# An antibody Fv against a Pseudomonas HNH endonuclease

The target was an HNH endonuclease from Pseudomonas, possibly a single domain of the protein, and the binder was an antibody Fv. None of these binders was made or assayed; all structures and outcomes were computed.

Target sequence: MTDCSVPELLRASHIKPWRAASPTERLDPFNGLLLTPNLDLAFDQGLISFDDQGQILIGEDLDPDSARALNITPHLRLRQIEPRHRAYLAWHREHLFRK

Starting design: VH: QVQLQESGAELVRPGASVKLSCKASGYTFTGSYMNWVKQRPGQGLEWIGNILIFFDFVNYNQKFKDKATLTVDKSSNTAYIQLSSPTSEDSAVYYCTRLHKGIFYWGQGTTLTVSA VL: DIQLTQSPALMSASPGEKVTMTCSASSSLVHKYWYQQKPRSSPKPWIYLASNLASGVPARFSGSGSGTSYSLTISSMEAEDAATYYCQQDNGRSSTFGGGTKLELK

Structure prediction before any mutation:
């Protein structure tokens, strides 16, 4: 999540998806990110992820032409990552983020 | 199939800048990362950095950011590593490697010798 | 910055013995790899994406693990398995190699 100023364009996205999350994790507000629709879908499909500093990780399955069309670049980063986000992001990197 | 062809062995004097090449073939338009790895004789593998070729976006191992410069020539599918001010500690085999469908393909390695 | 610690640094095994070596990370990993290297040879892909055997790797090898720890196992040591094994992590932005585990035939 970078610089979108229109709140209606942001989607709440579970980091660890509902079906993989425990009941406690399903209710944890830190199991979530606000992303633009293009980033939300790419993240949910495992085409991108984020490191512990919030820097974008781009997988090989996201071809350059699609990345350009979706304005997904290696310079993108989440502005703020709370420590409580990191376990969920680590899970996403390991289980959903593609090679 | 992905093939990586590295330039031949180099012998250089200390301080003489050197540029090694890695030509890729069997290449498709996927999100491509070219990596460089150093191995000194009898020692382990060290990741130097990579370049996300489409974006000309380079990530360096902090240890090498003042030593190595990674570039690419997209028209010839060739990646380069330039080593500034080589010393005997830069004598090593340099590998290029590339991720494709979940596995890293490796070039044959280029031996660099920096004479004293 | 992710650090990989391989253990043990040196080990030996007799033919037929089960061998296990580990790779531990300072933080959770993305993609996990193993390489076999013999003297005067380049590293060979051995196990990719934690548990998949590269082409030509004998079935006695397996990989497992998740989170911050993963391992390479040889179910029954063969003389040809003596080599140095390196683990690697990669996330597309950075990559790290472990220090290596030298496996010798006893």
């Amino acid at each position: 999540m970078t610089d979108c100023s229109v709140p209606e364009l942001l989607r709440a996205s579970h980091i660890k998806p509902w079906r993989a999350a425990s009941p406690t994790e399903r209710l944890d507000p830190f199991n979530g990110l606000l992303l633009t629709p293009n980033l939300d879908l790419a993240f949910d499909q495992g085409l991108i992820s984020f490191d512990d500093q919030g820097q974008i990780l781009i997988g090989e399955d996201l071809d350059p032409d699609s990345a350009r069309a979706l304005n997904i670049t290696p310079h993108l980063r989440l502005r703020q990552i709370e420590p409580r986000h990191r376990a969920y992001l680590a899970w996403h990197r390991e289980h959903l983020f593609r090679k | 199939q992905v093939q990586l062809q590295e330039s031949g062995a180099e012998l250089v004097r200390p301080g003489a800048s050197v540029k090694l090449s890695c030509k890729a073939s069997g290449y498709t338009f996927t999100g491509s990362y070219m990596n460089w790895v150093k191995q000194r004789p009898g020692q382990g593998l060290e990741w130097i950095g990579n370049i996300l070729i489409f974006f000309d976006f380079v990530n360096y191992n902090q240890k090498f950011k003042d030593k190595a410069t990674l570039t690419v020539d997209k028209s010839s599918n060739t990646a380069y590593i330039q080593l500034s001010s080589p010393t005997s500690e830069d004598s090593a085999v340099y590998y290029c490697t590339r991720l494709h469908k979940g596995i890293f393909y490796w070039g044959q390695g280029t031996t660099l010798t920096v004479s004293a | 910055d992710i650090q990989l610690t391989q253990s043990p640094a040196l080990m030996s095994a007799s033919p037929g013995e089960k061998v296990t070596m580990t790779c531990s990370a300072s933080s959770s990993l993305v993609h996990k790899y193993w390489y076999q290297q013999k003297p005067r040879s380049s590293p060979k892909p051995w196990i990719y994406l934690a548990s998949n055997l590269a082409s030509g790797v004998p079935a006695r090898f397996s990989g497992s693990g998740s989170g911050t720890s993963y391992s390479l196992t040889i179910s029954s040591m063969e003389a040809e398995d003596a080599a140095t094994y390196y683990c690697q992590q990669d996330n597309g932005r950075s990559s790290t190699f472990g220090g290596g585990t030298k496996l010798e035939l006893k």

Residues are numbered sequentially along each chain, without an antibody numbering scheme.

In the starting model, heavy-chain CDR-H2 laid Leu52, Phe55 and Phe57 around target Pro74, and Phe54 against target Pro64 and Arg68. Heavy-chain Tyr33 hydrogen-bonded to the backbone of target Ile58, while CDR-H3 met target Glu60. Light-chain CDR-L3 covered the target strand from Gln55 to Leu57, and CDR-L1 faced target Arg93, Phe97 and Lys99. This design served as the first lead.

## 1. Heavy-chain Phe29 to Pro, Tyr33 to Asp and Leu99 to Phe

In CDR-H1, Phe29 had no stable target contact and Tyr33 bonded to the backbone of target Ile58. Leu99, in CDR-H3, rested against target Glu60. Together, the substitutions appeared to leave predicted binding unchanged, and the lead was kept.

Neither Pro29 nor Asp33 held the target, but Phe99 reached both Glu60 and Lys99, and heavy-chain Phe55 shifted from target Thr73 toward Ile58 and Ala67. New packing may have offset the lost bond.

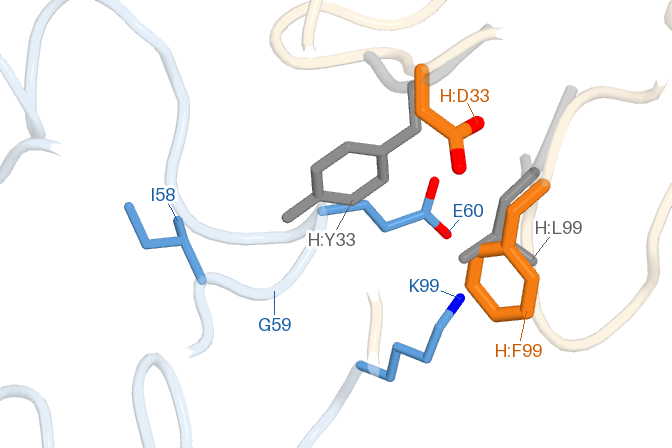
Heavy-chain Leu99 to Phe and Tyr33 to Asp near target Ile58, Glu60 and Lys99, with old side chains gray, new ones orange and target residues blue. In every panel, a dashed line is a polar contact in that particular model; the description keeps to bonds found in a majority of the models.

## 2. Heavy-chain Phe57 to Trp and light-chain Leu29 to Pro

Phe57 lay against target Pro74 and His75, while Leu29, in CDR-L1, only grazed target Glu94. The computed verdict was a loss, and the pair was dropped.

The candidate had no reliable docked position. The larger indole may have crowded the target, or proline may have distorted CDR-L1.

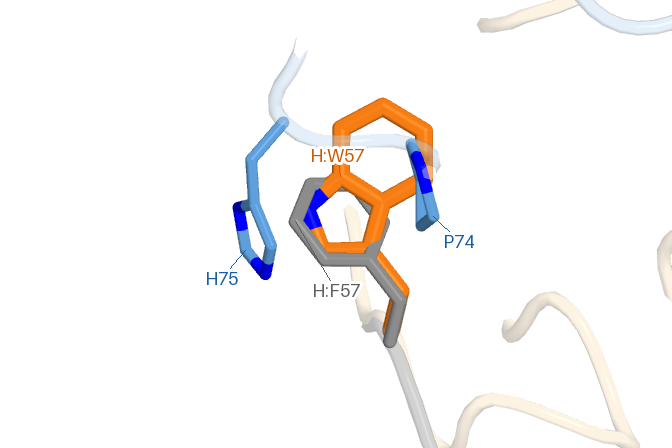
Heavy-chain Phe57 to Trp beside target Pro74 and His75.

## 3. Heavy-chain Leu99 to Arg

This substitution put a positive charge where leucine had touched the acidic target Glu60. Predicted binding held steady, so leucine stayed.

Arg99 merely brushed target Glu60 and Lys99, and light-chain His31 lost its packing against target Phe97. No salt bridge appeared: a nearby opposite charge evidently did not guarantee pairing.

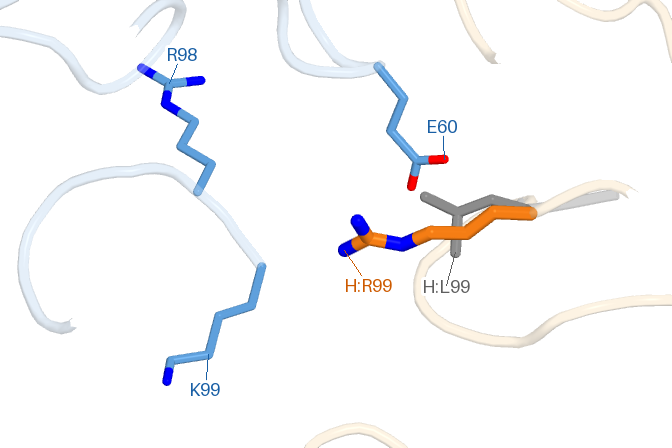
Heavy-chain Leu99 to Arg with target Glu60, Arg98 and Lys99.

## 4. Heavy-chain Leu99 to Trp and Gly102 to Asp, with light-chain Arg93 to Ile

Leu99 and the backbone of Gly102 both met target Glu60. Arg93, in CDR-L3, packed against target Gln55 and Leu57 and hydrogen-bonded to Gln55 and the backbones of Ile56 and Pro74. This candidate was predicted to bind far less tightly than the current lead and was discarded.

Its placement on the target was uncertain. Isoleucine could not supply arginine's side-chain hydrogen bonds, aspartate may have repelled Glu60, and tryptophan added bulk. Any of these could have contributed.

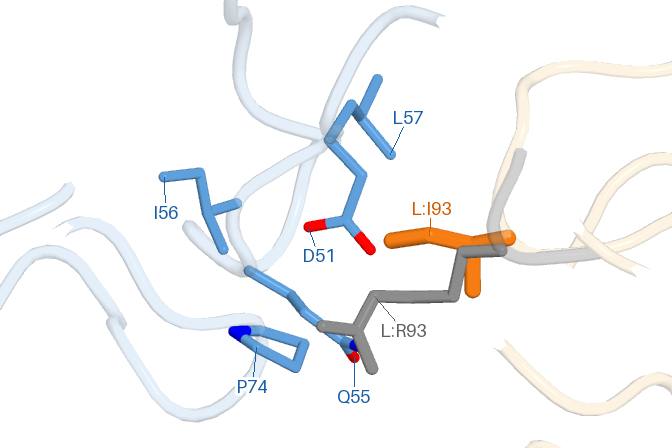
Light-chain Arg93 to Ile among target Gln55, Ile56, Leu57 and Pro74.

## 5. Light-chain Leu29 to Gln

Leu29 made only glancing contact with target Glu94. Introducing glutamine was a neutral change for predicted binding and was not retained.

Gln29 skimmed target Ala90 and Arg93. Light-chain His31 gained a bond to the backbone of target Arg93, while light-chain Val30 left target Phe97. Such light contact probably explained the tolerance of a polar side chain.

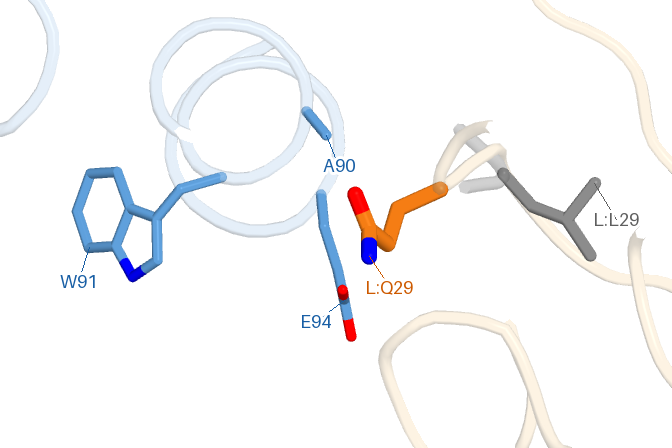
Light-chain Leu29 to Gln near target Ala90, Trp91 and Glu94.

## 6. Light-chain Gly92 to Phe

Gly92, in CDR-L3, had no persistent contact with the target. Phenylalanine appeared to improve predicted binding, and this candidate became the current lead.

The ring settled against target Ile58, Gly59 and Phe97. Light-chain His31 gave up its own contact with Phe97, and light-chain Ser28 gained a hydrogen bond to target Arg93. The likely benefit was that a side chain now covered partly nonpolar surface that glycine had left unused.

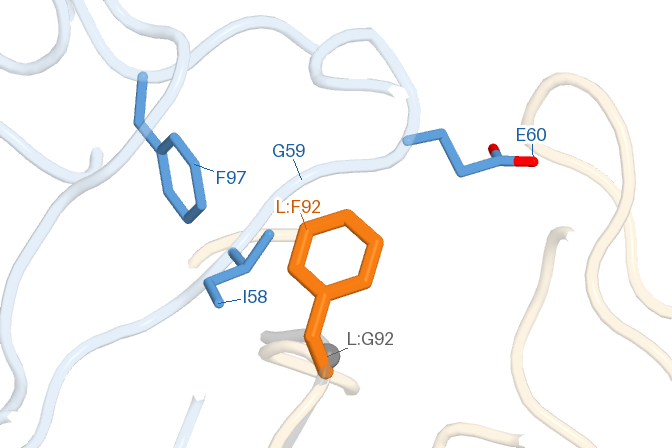
Light-chain Gly92 to Phe with target Ile58, Gly59, Glu60 and Phe97.

## 7. Heavy-chain Leu99 to Tyr

Leu99 still leaned on target Glu60. For tyrosine, the computed verdict was neutral, and the lead stood.

Tyr99 packed against the same residue. A hydrogen bond to Glu60 from heavy-chain His100 replaced the one from the heavy-chain Gly102 backbone, apparently an even exchange.

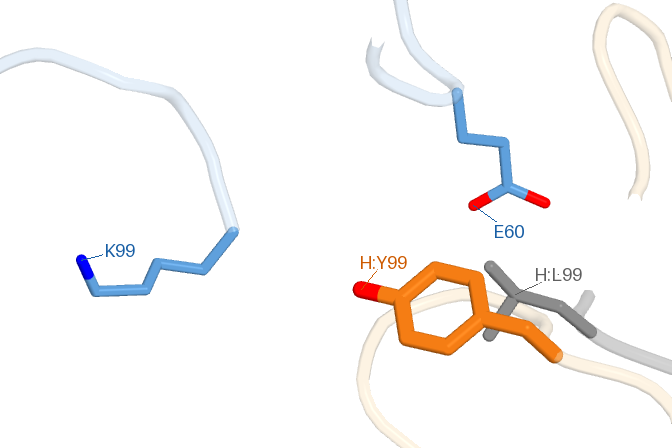
Heavy-chain Leu99 to Tyr beside target Glu60 and Lys99.

## 8. Heavy-chain Ser32 to Glu and light-chain Leu29 to Ile

Ser32, in CDR-H1, had no lasting target contact, and Leu29 sat at the fringe of target Glu94. Predicted binding deteriorated sharply, and neither substitution was kept.

No dependable complex emerged. Glu32 may have brought negative charge too near target Glu60, although an effect of the branched isoleucine on CDR-L1 could not be excluded.

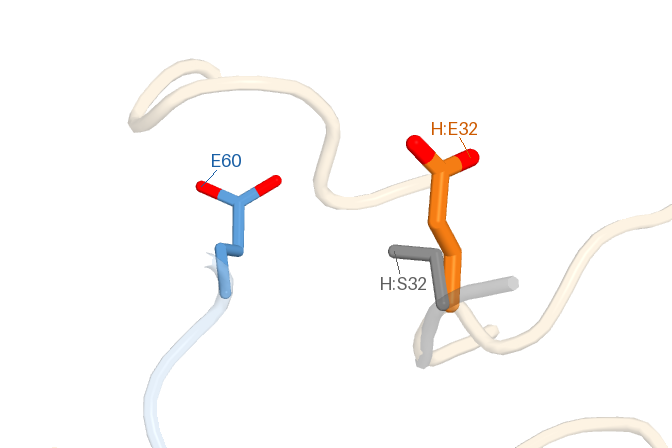
Heavy-chain Ser32 to Glu, laid onto the earlier design's pose, with target Glu60.

## 9. Light-chain Ser28 to Gly

Ser28, in CDR-L1, touched target Ala90 and hydrogen-bonded to target Arg93. The glycine candidate was expected to bind about as tightly as the current lead, which remained in place.

Gly28 kept neither contact, suggesting that these interactions contributed little, as is common where water competes for a hydrogen bond.

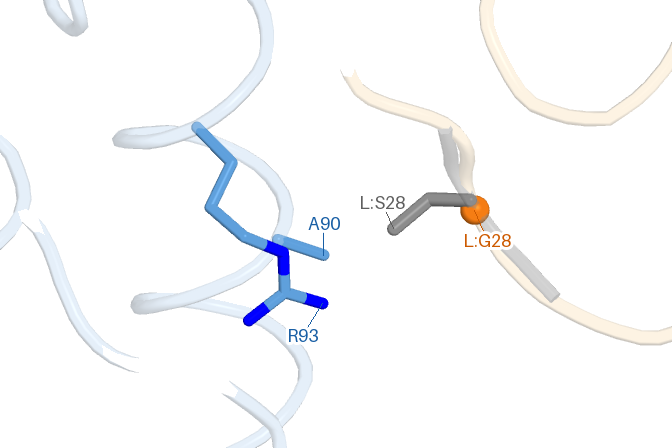
Light-chain Ser28 to Gly near target Ala90 and Arg93.

## 10. Heavy-chain Phe104 to Ala and light-chain Val30 to Ala

Phe104, in CDR-H3, made no regular target contact, whereas Val30 packed against target Arg93 and Phe97. Introduced together, the alanines improved predicted binding and were carried forward.

Ala30 retained only the Arg93 contact, and Ala104 stayed clear of the target. Around target Glu60, heavy-chain Arg98 formed a salt bridge, while heavy-chain His100 and the heavy-chain Tyr33 backbone made hydrogen bonds. These replaced contacts from heavy-chain Leu99, Lys101 and Gly102. Removing bulk may have let the loops reseat around the carboxylate, but neither substitution was tried alone.

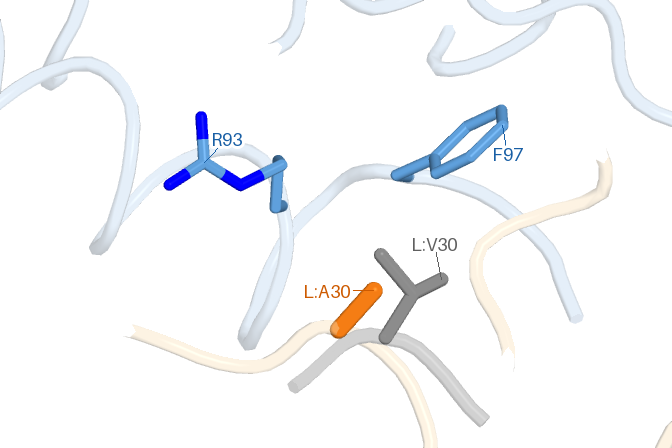
Light-chain Val30 to Ala beside target Arg93 and Phe97.

## 11. Light-chain Ser94 to Val

Ser94 lay in CDR-L3 without engaging the target. Valine appeared to have no effect on predicted binding and was set aside.

It also made no contact, so the added nonpolar surface presumably had no target surface to cover.

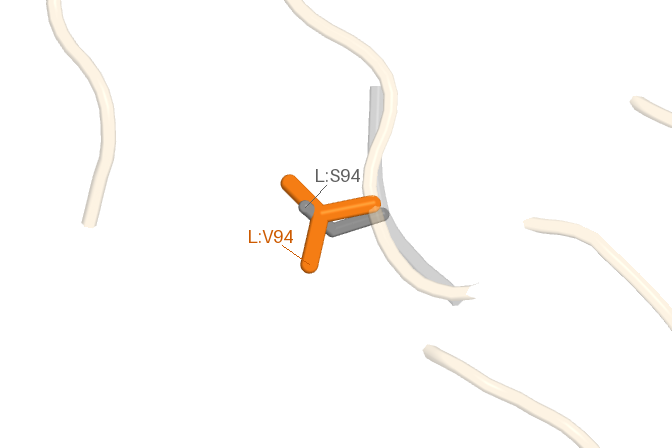
Light-chain Ser94 to Val, with no target residue close enough to draw.

## 12. Heavy-chain Leu52 to Ile and light-chain Arg93 to Pro

Leu52 packed against target Pro74, and Arg93 linked that residue's backbone to the target strand at Gln55 to Leu57. The computed verdict was a heavy loss, and the lead was unchanged.

The candidate could not be positioned with confidence. Proline removed arginine's hydrogen-bond donors and restricted the backbone, a plausible cause, though Ile52 may also have fitted poorly.

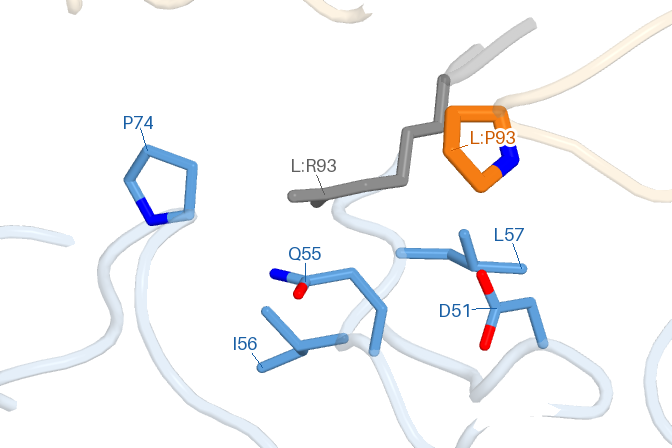
Light-chain Arg93 to Pro among target Gln55, Ile56, Leu57 and Pro74.

## 13. Heavy-chain Thr28 to Ser

Thr28, in CDR-H1, sat outside the interface. With serine, predicted binding held level, and threonine was retained.

Ser28 was likewise out of reach, so the missing methyl group probably mattered little.

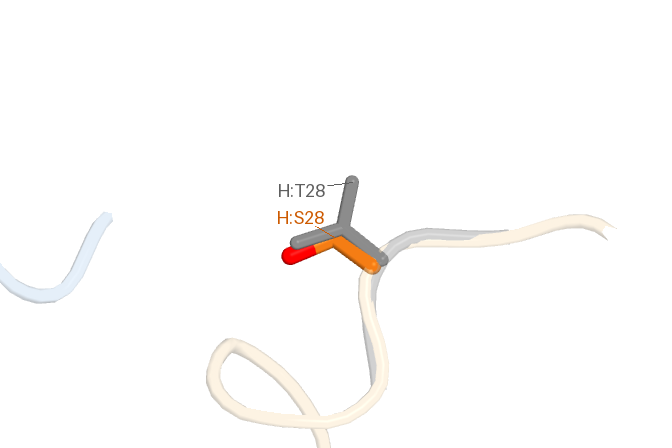
Heavy-chain Thr28 to Ser, with no target residue near enough to show.

## 14. Light-chain Ser95 to Gly

Ser95, in CDR-L3, had no sustained target contact. The glycine candidate was predicted to bind about as well as the current lead and did not replace it.

Gly95 made no contact either, and any added flexibility seemed inconsequential.

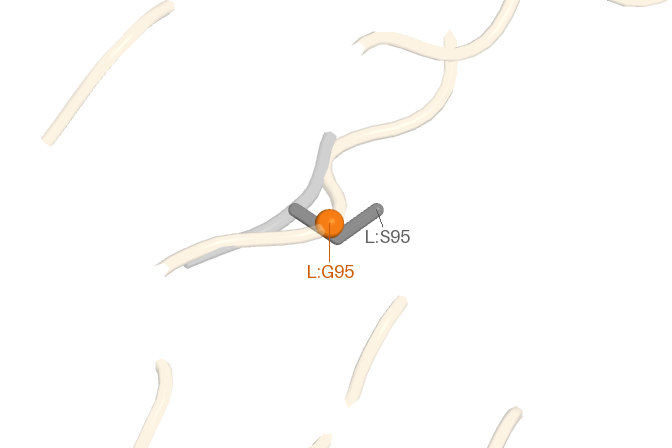
Light-chain Ser95 to Gly, with no target residue in drawing range.

## 15. Light-chain Phe92 to Asn, Ser94 to Val and Ser95 to Gly

In the current lead, Phe92 packed against target Gly59, Glu60, Phe97 and Lys99, while neither serine touched the target. The combination was an improvement for predicted binding and became the new lead.

Asn92 hydrogen-bonded to target Lys99 and the backbone of Ile58, while Val94 and Gly95 remained out of contact. Heavy-chain Leu52 reached target Ile58, heavy-chain Leu99 packed against target Lys99, and heavy-chain Lys101 bonded to that lysine backbone to backbone. A compact amide may have suited these polar groups and allowed closer approach. Val94 and Gly95 had each been neutral alone, which pointed toward Asn92, but a joint effect remained possible.

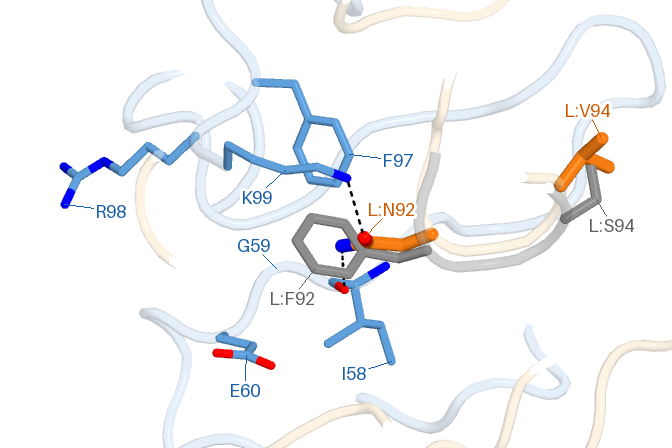
Light-chain Phe92 to Asn and Ser94 to Val with target Ile58, Glu60, Phe97 and Lys99.

## 16. Light-chain Ala30 to Gly and Asn92 to Phe

Ala30 rested on target Arg93, and Asn92 bonded to target Ile58 and Lys99. The pair appeared to make no difference to predicted binding, so the lead was kept.

Gly30 only brushed target Arg93 and Glu94, and Phe92 packed against target Gly59, Phe97 and Lys99. The heavy-chain contacts gained in the preceding candidate disappeared. Ring packing may have compensated, which cautioned against crediting asparagine alone for the earlier gain.

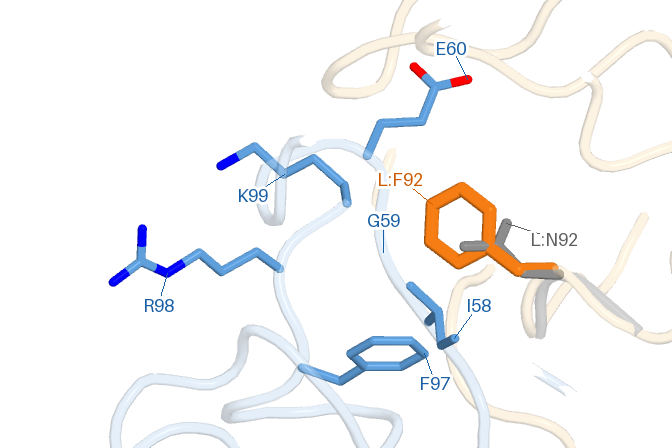
Light-chain Asn92 to Phe with target Ile58, Gly59, Phe97 and Lys99.

## 17. Light-chain Ser27 to Pro

Ser27, in CDR-L1, made slight contact with target Asp52. The computed verdict on proline was neutral, and it was not adopted.

Pro27 touched Asp52 just as lightly, although light-chain Asp90 lost its packing against target Lys99. This peripheral position seemed able to accept a rigid residue.

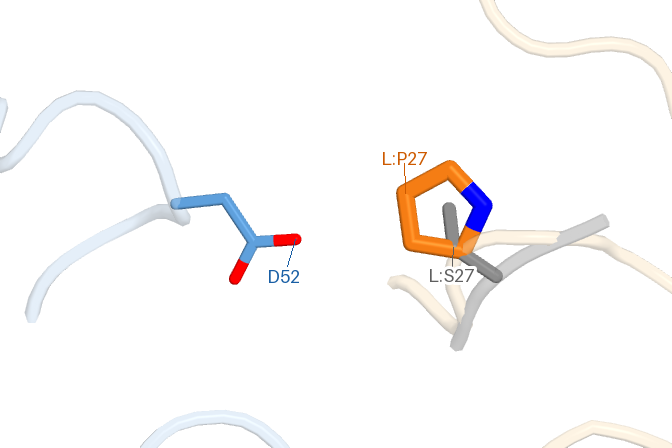
Light-chain Ser27 to Pro beside target Asp52.

## The resulting design

Candidate 15 was the best overall, with a confidently modelled interface and predicted binding far better than at the start. It carried heavy-chain Phe104 to Ala and light-chain Val30 to Ala, Gly92 to Asn, Ser94 to Val and Ser95 to Gly.

Final design: VH: QVQLQESGAELVRPGASVKLSCKASGYTFTGSYMNWVKQRPGQGLEWIGNILIFFDFVNYNQKFKDKATLTVDKSSNTAYIQLSSPTSEDSAVYYCTRLHKGIAYWGQGTTLTVSA VL: DIQLTQSPALMSASPGEKVTMTCSASSSLAHKYWYQQKPRSSPKPWIYLASNLASGVPARFSGSGSGTSYSLTISSMEAEDAATYYCQQDNNRVGTFGGGTKLELK

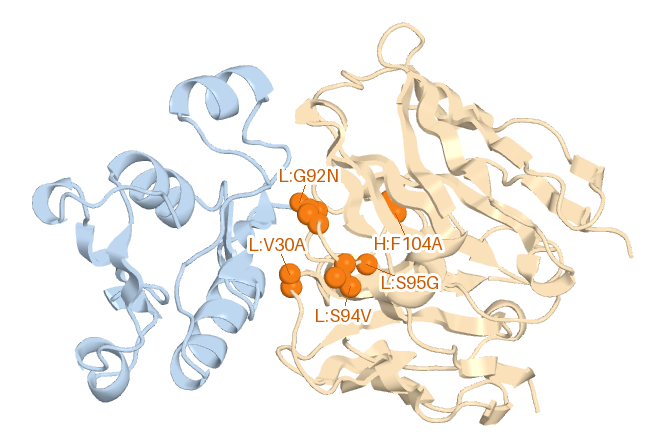
The whole final complex, with the target pale blue, the binder pale orange and side chains that differ from the start as orange spheres.

## What the target asked of a binder

The predictions favored nonpolar and aromatic side chains at heavy-chain 52, 54, 55 and 57, covering target Pro64, Pro74 and their neighbors. They also favored keeping light-chain Arg93 against the Gln55 to Leu57 strand. Both candidates that replaced it fared far worse, though each carried other substitutions.

The target's charged residues found complementary partners in the best model. Target Glu60 paired with heavy-chain Arg98 and His100, and target Asp61 with heavy-chain Lys101. Target Glu94 paired with light-chain Lys32, and target Lys99 with light-chain Asp90.

Light-chain 92 was better filled than left as glycine, either by phenylalanine for packing or by asparagine for hydrogen bonding. Small residues at heavy-chain 104 and light-chain 30 were favored as a pair. Single substitutions at heavy-chain 28 and 99 and light-chain 27, 28, 29, 94 and 95 offered no predicted gain.

On the evidence of combined substitutions only, the predictions argued against acidic residues at heavy-chain 32 or 102 near target Glu60, tryptophan at heavy-chain 57 or 99, and proline at light-chain 29 or 93.